The target, a DUF5615 domain-containing protein from unclassified Chloroflexota: MKLVLDEHYSYRIAEQLRGRGYDVVAVVEQSKRRELRDDVLFEWAQREGRVLLTENVKDFMPLHHVRVARSEQHCGLLLTSSSRFPRSRSGIGKLADAIAAFLEAHAYDDSVKGGVVWL

The starting binder, a nanobody: EVQLVESGGGQVETGGSLRLSCQASGSIFNIISMAWFRQRPGKEREFVATIMVIDDETTYGSSVKGRFTISRDNAKSTVYLQMNSLKPEDTAVYYCYADMFSGTSWGQGTQVTVSS

Computed backbone of the complex, before any changes:
Amino acid sequence: MKLVLDEHYSYRIAEQLRGRGYDVVAVVEQSKRRELRDDVLFEWAQREGRVLLTENVKDFMPLHHVRVARSEQHCGLLLTSSSRFPRSRSGIGKLADAIAAFLEAHAYDDSVKGGVVWL
Amino acid sequence: EVQLVESGGGQVETGGSLRLSCQASGSIFNIISMAWFRQRPGKEREFVATIMVIDDETTYGSSVKGRFTISRDNAKSTVYLQMNSLKPEDTAVYYCYADMFSGTSWGQGTQVTVSS
Repeated sequence: MKLVLDEHYSYRIAEQLRGRGYDVVAVVEQSKRRELRDDVLFEWAQREGRVLLTENVKDFMPLHHVRVARSEQHCGLLLTSSSRFPRSRSGIGKLADAIAAFLEAHAYDDSVKGGVVWL
Repeated sequence: EVQLVESGGGQVETGGSLRLSCQASGSIFNIISMAWFRQRPGKEREFVATIMVIDDETTYGSSVKGRFTISRDNAKSTVYLQMNSLKPEDTAVYYCYADMFSGTSWGQGTQVTVSS
């Protein structure tokens, strides 16, 4: 499973997870994709075969629902919140561990494809 | 599995109101979100509104903004769509939909007809 973190997440989270053997990138590491509109980011994630991790429920759930309405697949939407996984320096380790556990649980399947899951 | 049963459809005049209900049964604790979609005559199905189970956060389609309200009753596993200021273009079959950990579920739909 391949993952992309939206622009709210530090590149350091992606680096740590890659050091642990997971295929994770952050949007902020893609300099030409910084400040992308949400629809453009979601489409880019599909082209790259990446599940998109975000806390921006309001902007990404409609994009998921457009595909549901059209019976179109997507790579998956992984939702989180800063109340459960703070983006602060003290919370980065907890978030990275939760992401790693999720990726391990889904290493060999398409269980998130076309769907929405909470971290 | 989750079963979804819609009710509350019918005929109403332009400017009127209707309230749709969707009752979920089965493995309801697996539900992540519930939503309404609609299919107008000769059109593709389109998103109407969604509500997240964890915190009741809501999102609306642009065509219904300010006129429709999605809500739910936790105790009854029921989701509602309050439709106000109805227009003839709101005439459609309205479908209840659920996202779950292990898949999705659709209701069979309820007809709403808005006459001029």

The site centers on a helical stretch of the target that includes Met61, His64, His65 and Val68, with a strand carrying Trp118 nearby. At the start, the binder's framework residues Phe37, Phe47 and Trp106 lie against the helical surface, joined by parts of CDR2 and CDR3. Residues are numbered sequentially along each chain, without an antibody numbering scheme.

All structures and binding effects here are predictions, and nothing has been measured. Each variant adds one mutation to the baseline, the best design so far.

## Tyr97 to Leu

What happens when the binder's Tyr97, in CDR3, becomes Leu? The mutation is expected to hurt. Tyr97 rests against target Val68, whereas the Leu variant cannot be placed on the target with confidence. Lost packing may contribute, but there are no reliable new contacts to inspect.

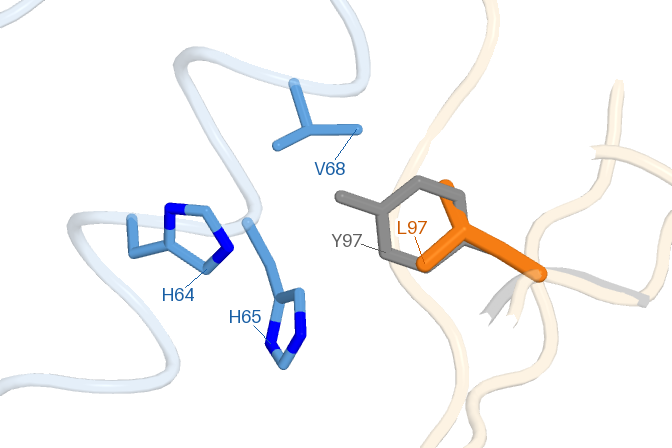
Tyr97 to Leu, overlaid on the baseline pose by target His64, His65 and Val68, with the old side chain gray, the new one orange and target residues blue. Throughout, dashed lines are the polar contacts of just the one model drawn; a bond that most other predictions lack is treated as absent in the text.

## Thr59 to Asp

How does the binder fare with Thr59 to Asp in CDR2? The calculation favors it, and it becomes the baseline. Thr59 packs against target Pro62, which Asp only grazes, and binder Glu57 loses its contact with target Lys58. These thinner contacts do not explain the gain.

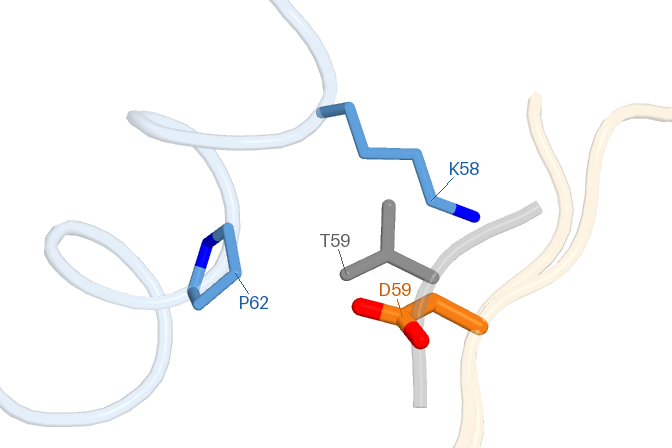
Thr59 to Asp, with target Lys58 and Pro62.

## Ser102 to Gly

What follows from Ser102 to Gly in the binder's CDR3? This variant is superior by the score, so Gly102 is carried forward alongside Asp59. Ser has no steady contact with the target, and Gly merely brushes target Ser111. Glycine allows backbone shapes that other residues resist, which may let the loop settle more comfortably.

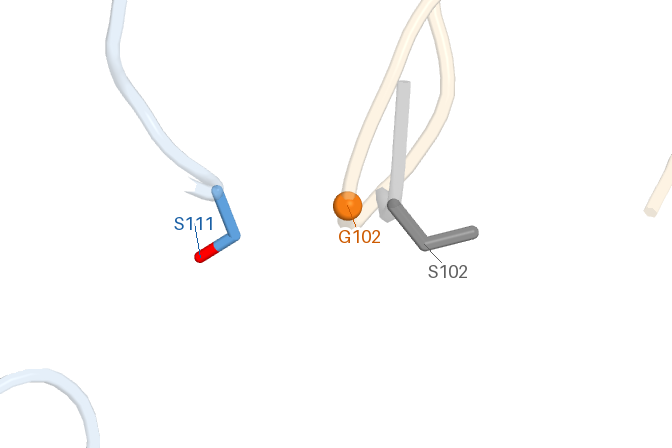
Ser102 to Gly, beside target Ser111.

## Thr104 to Asp

What does Thr104 to Asp do further along the binder's CDR3? It is disfavored by the calculation. Thr lightly touches target Gly114, while Asp finds no lasting partner. Binder Arg45 also loses its hydrogen bond to the backbone of target Val68, and binder Asp99 comes off target Val116. The cost may lie in disturbing these other contacts.

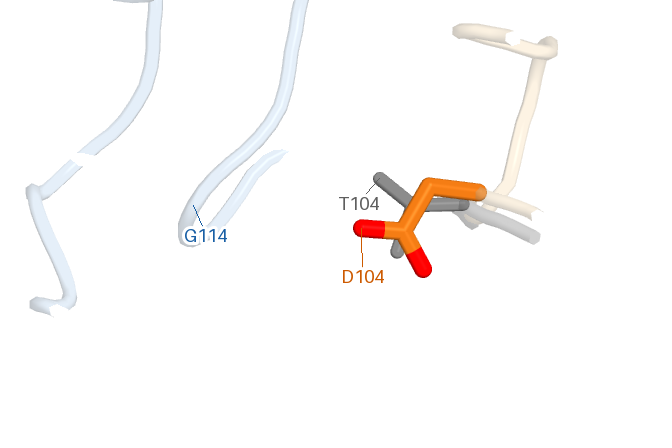
Thr104 to Asp, near target Gly114.

## Gly102 to Arg

What if the binder's Gly102 becomes Arg? The variant is far inferior by the score. Both residues just skim target Ser111. Elsewhere, binder Glu44 gains a salt bridge to target Arg70, but binder Arg45 loses its bond to the target's Val68 backbone. With Gly ahead of both Ser and Arg, this part of the loop seems to prefer a small, flexible residue.

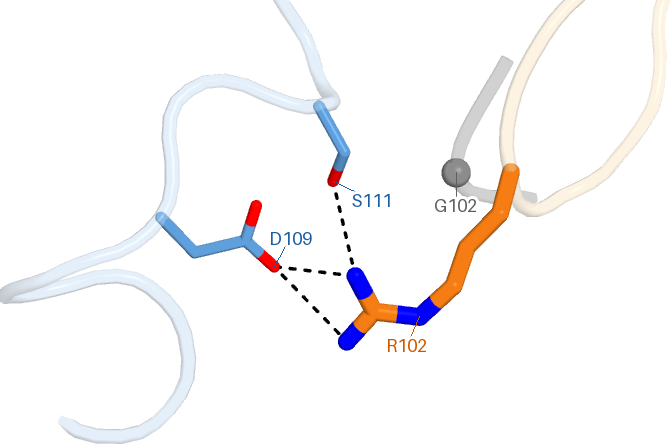
Gly102 to Arg, with target Asp109 and Ser111.

## Asp59 to Gln

How does Asp59 to Gln compare in the binder's CDR2? The calculation finds little difference, and Asp stays. Where Asp hardly reaches target Pro62, the longer Gln packs against it and hydrogen-bonds to the backbone of target Lys58. These contacts bring no net gain, and a negative charge appears unnecessary here.

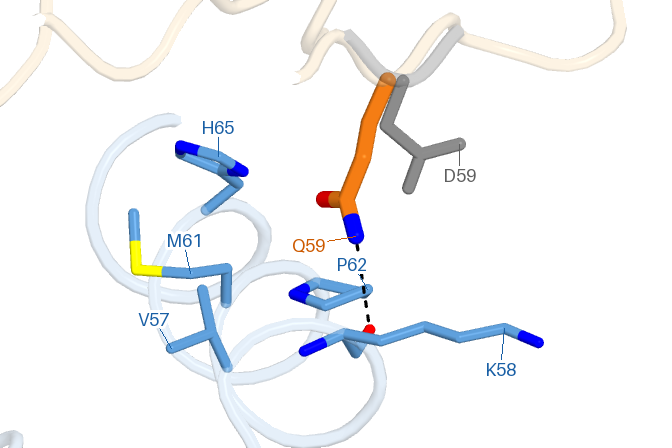
Asp59 to Gln, with target Lys58, Met61 and Pro62.

## Tyr97 to Asp

What is the effect of Tyr97 to Asp in the binder? It is expected to hurt badly. The ring that lies against target Val68 gives way to a short, charged group, and no dependable binding arrangement emerges. A carboxylate is costly to strip of water beside a nonpolar side chain, which may explain why Asp fares even worse than Leu.

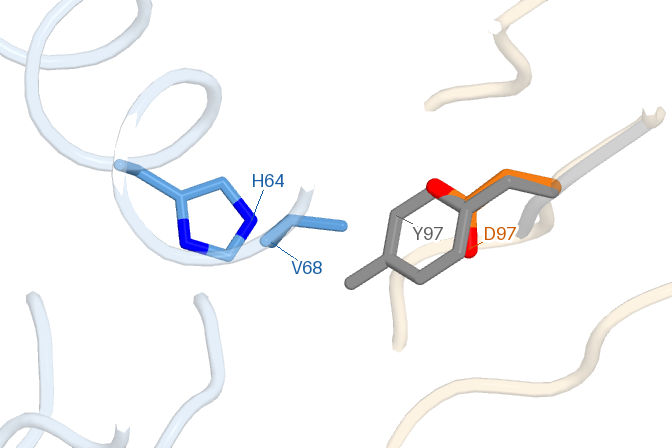
Tyr97 to Asp, overlaid on the baseline pose by target His64 and Val68.

## Asp99 to Asn

What comes of Asp99 to Asn in the binder's CDR3? The calculation disfavors it. Asp hydrogen-bonds to target His64 and packs against both His64 and Val116. The neutral Asn leaves His64, lying against target Gly115 and Val116 and bonding to the latter's backbone.

Binder Ile32 also loses target Trp118, and binder Arg45 loses its bond to target Val68, although the salt bridge from binder Glu44 to target Arg70 appears. The carboxylate may be a better partner for the histidine than the amide.

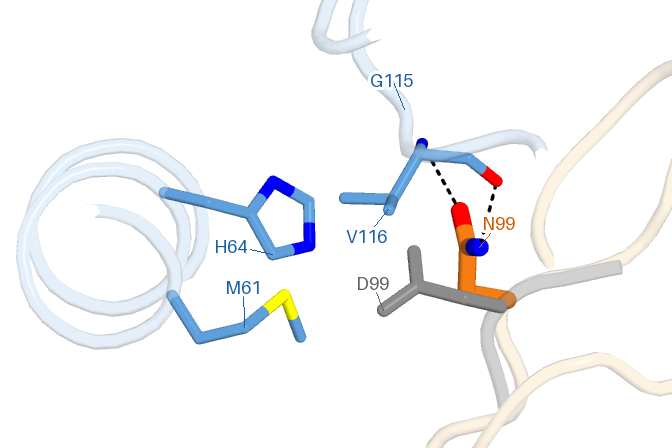
Asp99 to Asn, with target His64, Gly115 and Val116.

## Phe101 to Gln

Where does Phe101 to Gln, also in CDR3, leave the binder? The mutation is expected to help, and it joins Asp59 and Gly102 in the baseline. Phe packs against target Val117. Gln keeps that contact and adds a hydrogen bond to the backbone of target Trp118. A polar side chain may suit this strand, with its accessible backbone, better than an aromatic ring does.

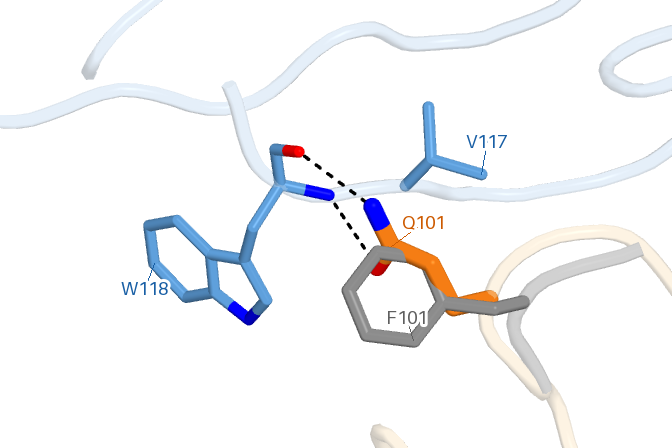
Phe101 to Gln, beside target Val117 and Trp118.

## Ser33 to Ala

What happens with Ser33 to Ala in the binder's CDR1? The score is about level, and Ser is kept. Either side chain makes only glancing contact with target Met61, so the hydroxyl seems dispensable. A new hydrogen bond from binder Asp99 to target His65 brings no overall benefit.

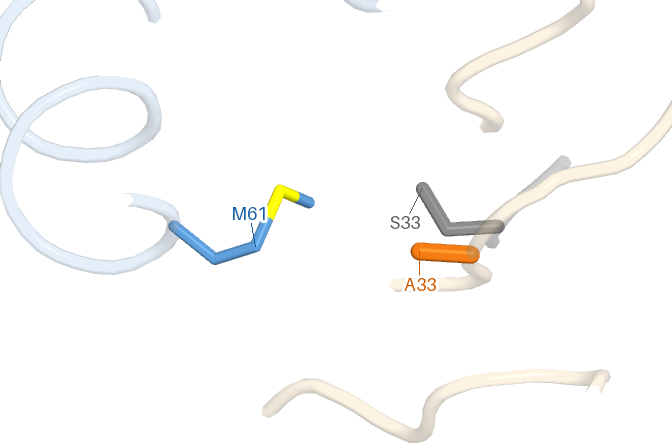
Ser33 to Ala, near target Met61.

## Thr50 to Arg

How does the binder respond to Thr50 to Arg in CDR2? The variant is inferior by the score. Thr sits against target His65, and Arg extends that contact to target Met61. Its charged tip gains no hydrogen bond or salt bridge, so the extra contact probably fails to repay the cost of fitting a long, charged group against the helix.

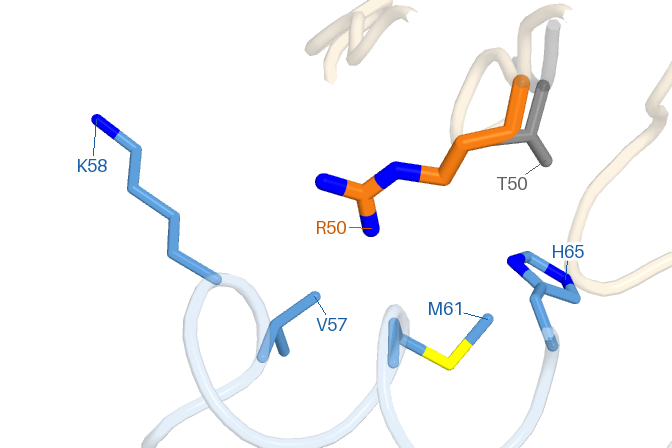
Thr50 to Arg, with target Met61 and His65.

## Ile31 to Leu

What does Ile31 to Leu change in the binder's CDR1? It is expected to neither help nor hurt, and Ile remains. Neither residue stays in contact with the target, which fits a neutral exchange between similar side chains.

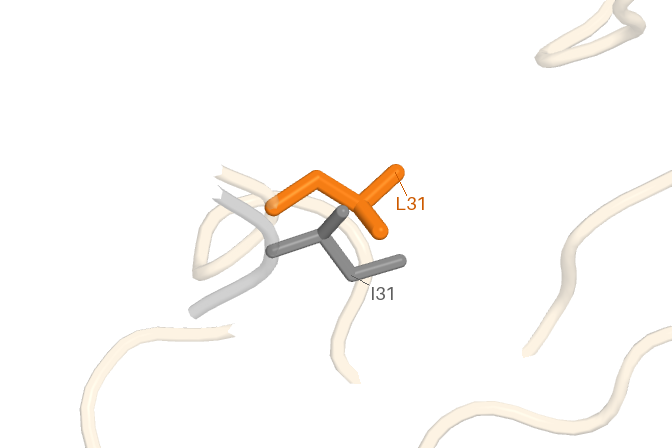
Ile31 to Leu, with no target residue close enough to be drawn.

## Asp59 to Gly

What if the binder's Asp59 becomes Gly? The calculation disfavors this variant. The faint contact with target Pro62 disappears, and binder Asp99 loses target Val116 while gaining a hydrogen bond to target His65. Asp and Gln both do better than Thr or Gly, perhaps because this spot prefers a polar group that reaches farther from the backbone.

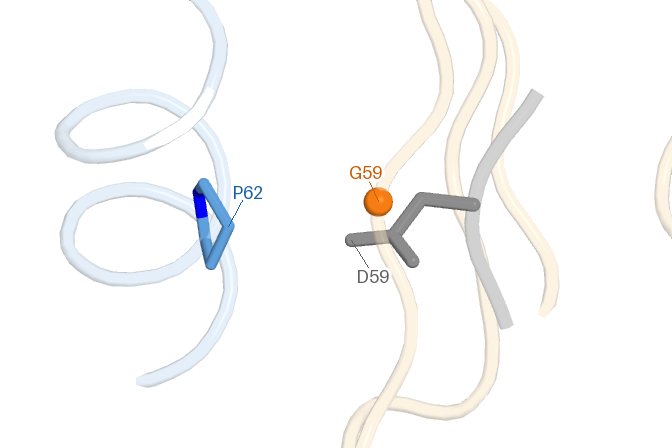
Asp59 to Gly, near target Pro62.

## Tyr97 to Ile

How does Tyr97 to Ile play out in the binder? It roughly ties with the baseline, which keeps Tyr. Ile gives up the packing against target Val68 and only brushes target His65.

The rest of CDR3 changes partners. Binder Asp99 loses target Val116 and bonds to target His65, binder Met100 forms a backbone-to-backbone hydrogen bond with Val116, and binder Gln101 moves its bond from target Trp118 to target His106. These new bonds may offset the losses. An aromatic ring is evidently not essential, though the contacts do not show why Ile is tolerated and Leu is not.

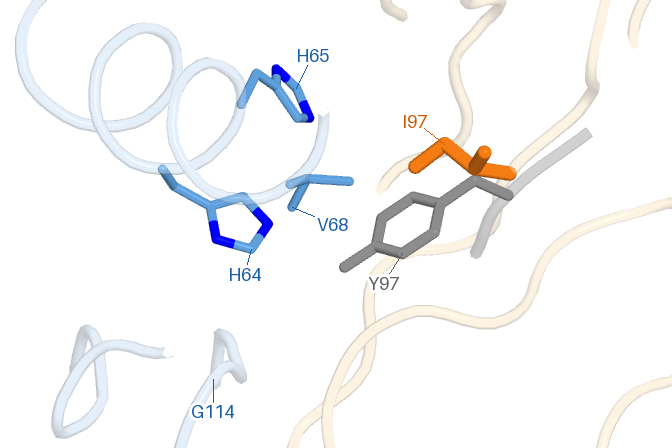
Tyr97 to Ile, with target His64, His65 and Val68.

## Ile32 to Asp

What results from Ile32 to Asp in the binder's CDR1? The mutation is expected to hurt. Both side chains lie against target Val117 and Trp118, so the partners are unchanged. The likely problem is chemistry, since a charged group replaces a hydrocarbon against two largely nonpolar side chains.

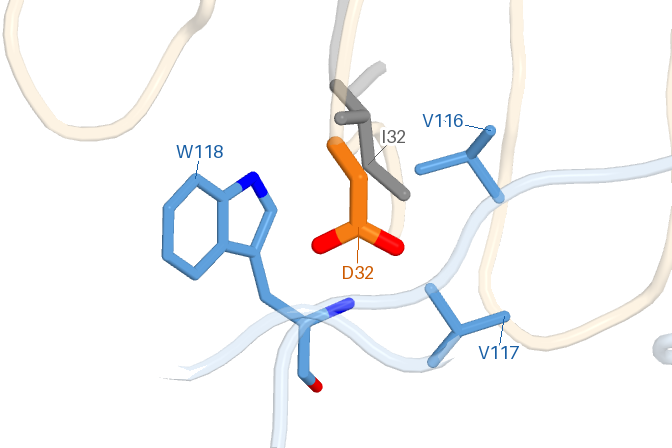
Ile32 to Asp, with target Val116, Val117 and Trp118.

## Gln101 to Glu

What happens when the binder's Gln101 becomes Glu? The calculation rates the two about equally, and Gln stays. Glu only grazes target Val117 and Trp118, and the backbone hydrogen bond is gone. That bond is therefore unlikely to be the whole reason Gln improves on Phe, and polarity itself may matter.

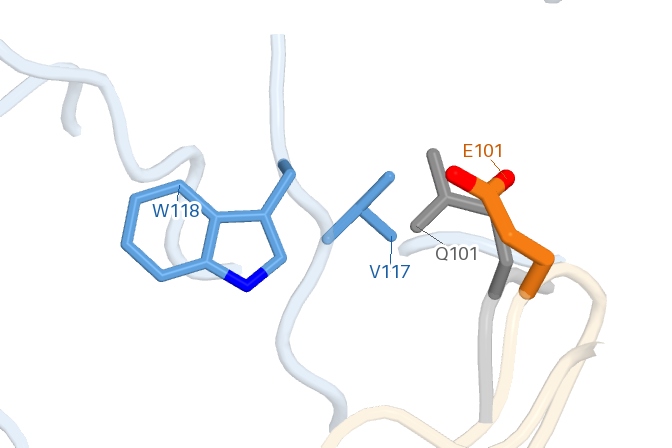
Gln101 to Glu, beside target Val117 and Trp118.

## Asp99 to Glu

How does the binder fare with Asp99 to Glu? This variant is inferior by the score. Glu keeps the hydrogen bond to target His64 and the packing against His64 and Val116, and adds a bond to the Val116 backbone. However, binder Ile32 loses target Val117. Since Asn also falls short, the position seems to need both the charge and the short reach of Asp.

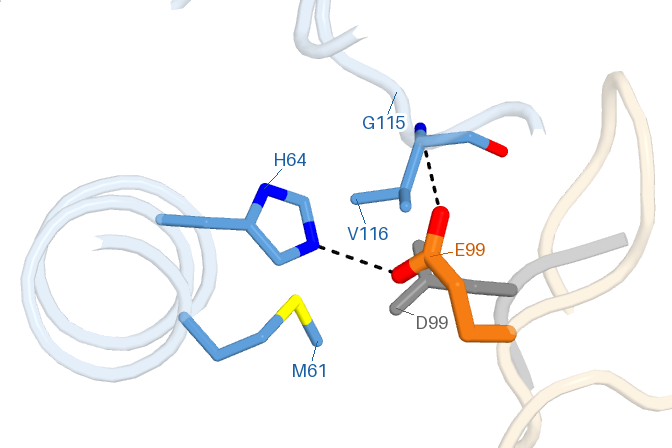
Asp99 to Glu, with target His64, Gly115 and Val116.

## Ile32 to Leu

What follows from Ile32 to Leu in the binder? It is disfavored by the calculation. Leu still meets target Trp118 but trades target Val117 for Val116, and binder Asp99 loses its own contact with Val116. Taken with the Asp variant, this suggests that position 32 depends on the shape of Ile as well as its nonpolar character.

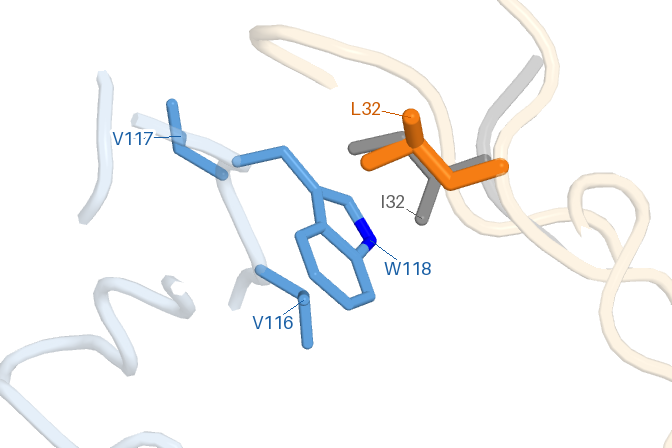
Ile32 to Leu, with target Val116, Val117 and Trp118.

## What this target wants

The best design combines Thr59 to Asp, Ser102 to Gly and Phe101 to Gln: EVQLVESGGGQVETGGSLRLSCQASGSIFNIISMAWFRQRPGKEREFVATIMVIDDETDYGSSVKGRFTISRDNAKSTVYLQMNSLKPEDTAVYYCYADMQGGTSWGQGTQVTVSS

It is far superior to the starting binder by the score, and its interface is predicted with confidence.

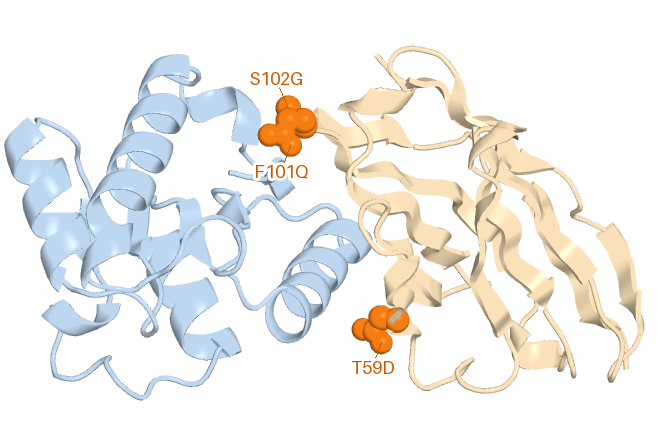
The final complex, with the target pale blue, the binder pale orange and the mutated side chains as orange spheres.

The predictions favor a binder that covers both the helical surface and the nearby strand. Binder Phe37, Phe47, Thr50, Tyr97 and Trp106 cover the patch around target His65 and Val68, while binder Met52 meets target Val57. Binder Glu44 pairs with target Arg70, and binder Arg45 hydrogen-bonds to target Ser71 and the backbone of Val68 and Ala69. Of these binder positions, only 50 and 97 are varied here: Thr is preferred to Arg at 50, and Tyr or Ile to Leu or Asp at 97.

Elsewhere on the binder, the calculation favors the short, acidic Asp99 against target His64, the nonpolar Ile32 against target Val117 and Trp118, and a polar Gln or Glu at 101 beside the same strand. It also prefers Asp or Gln at 59 and Gly at 102, while conservative swaps at 31 and 33 matter little.

The predictions argue against Asp at 32, 97 or 104, Arg at 50 or 102, Gly at 59, and even close substitutes for Ile32 and Asp99. An added contact alone is a poor guide to predicted binding, because side-chain chemistry and effects on neighboring residues can outweigh it.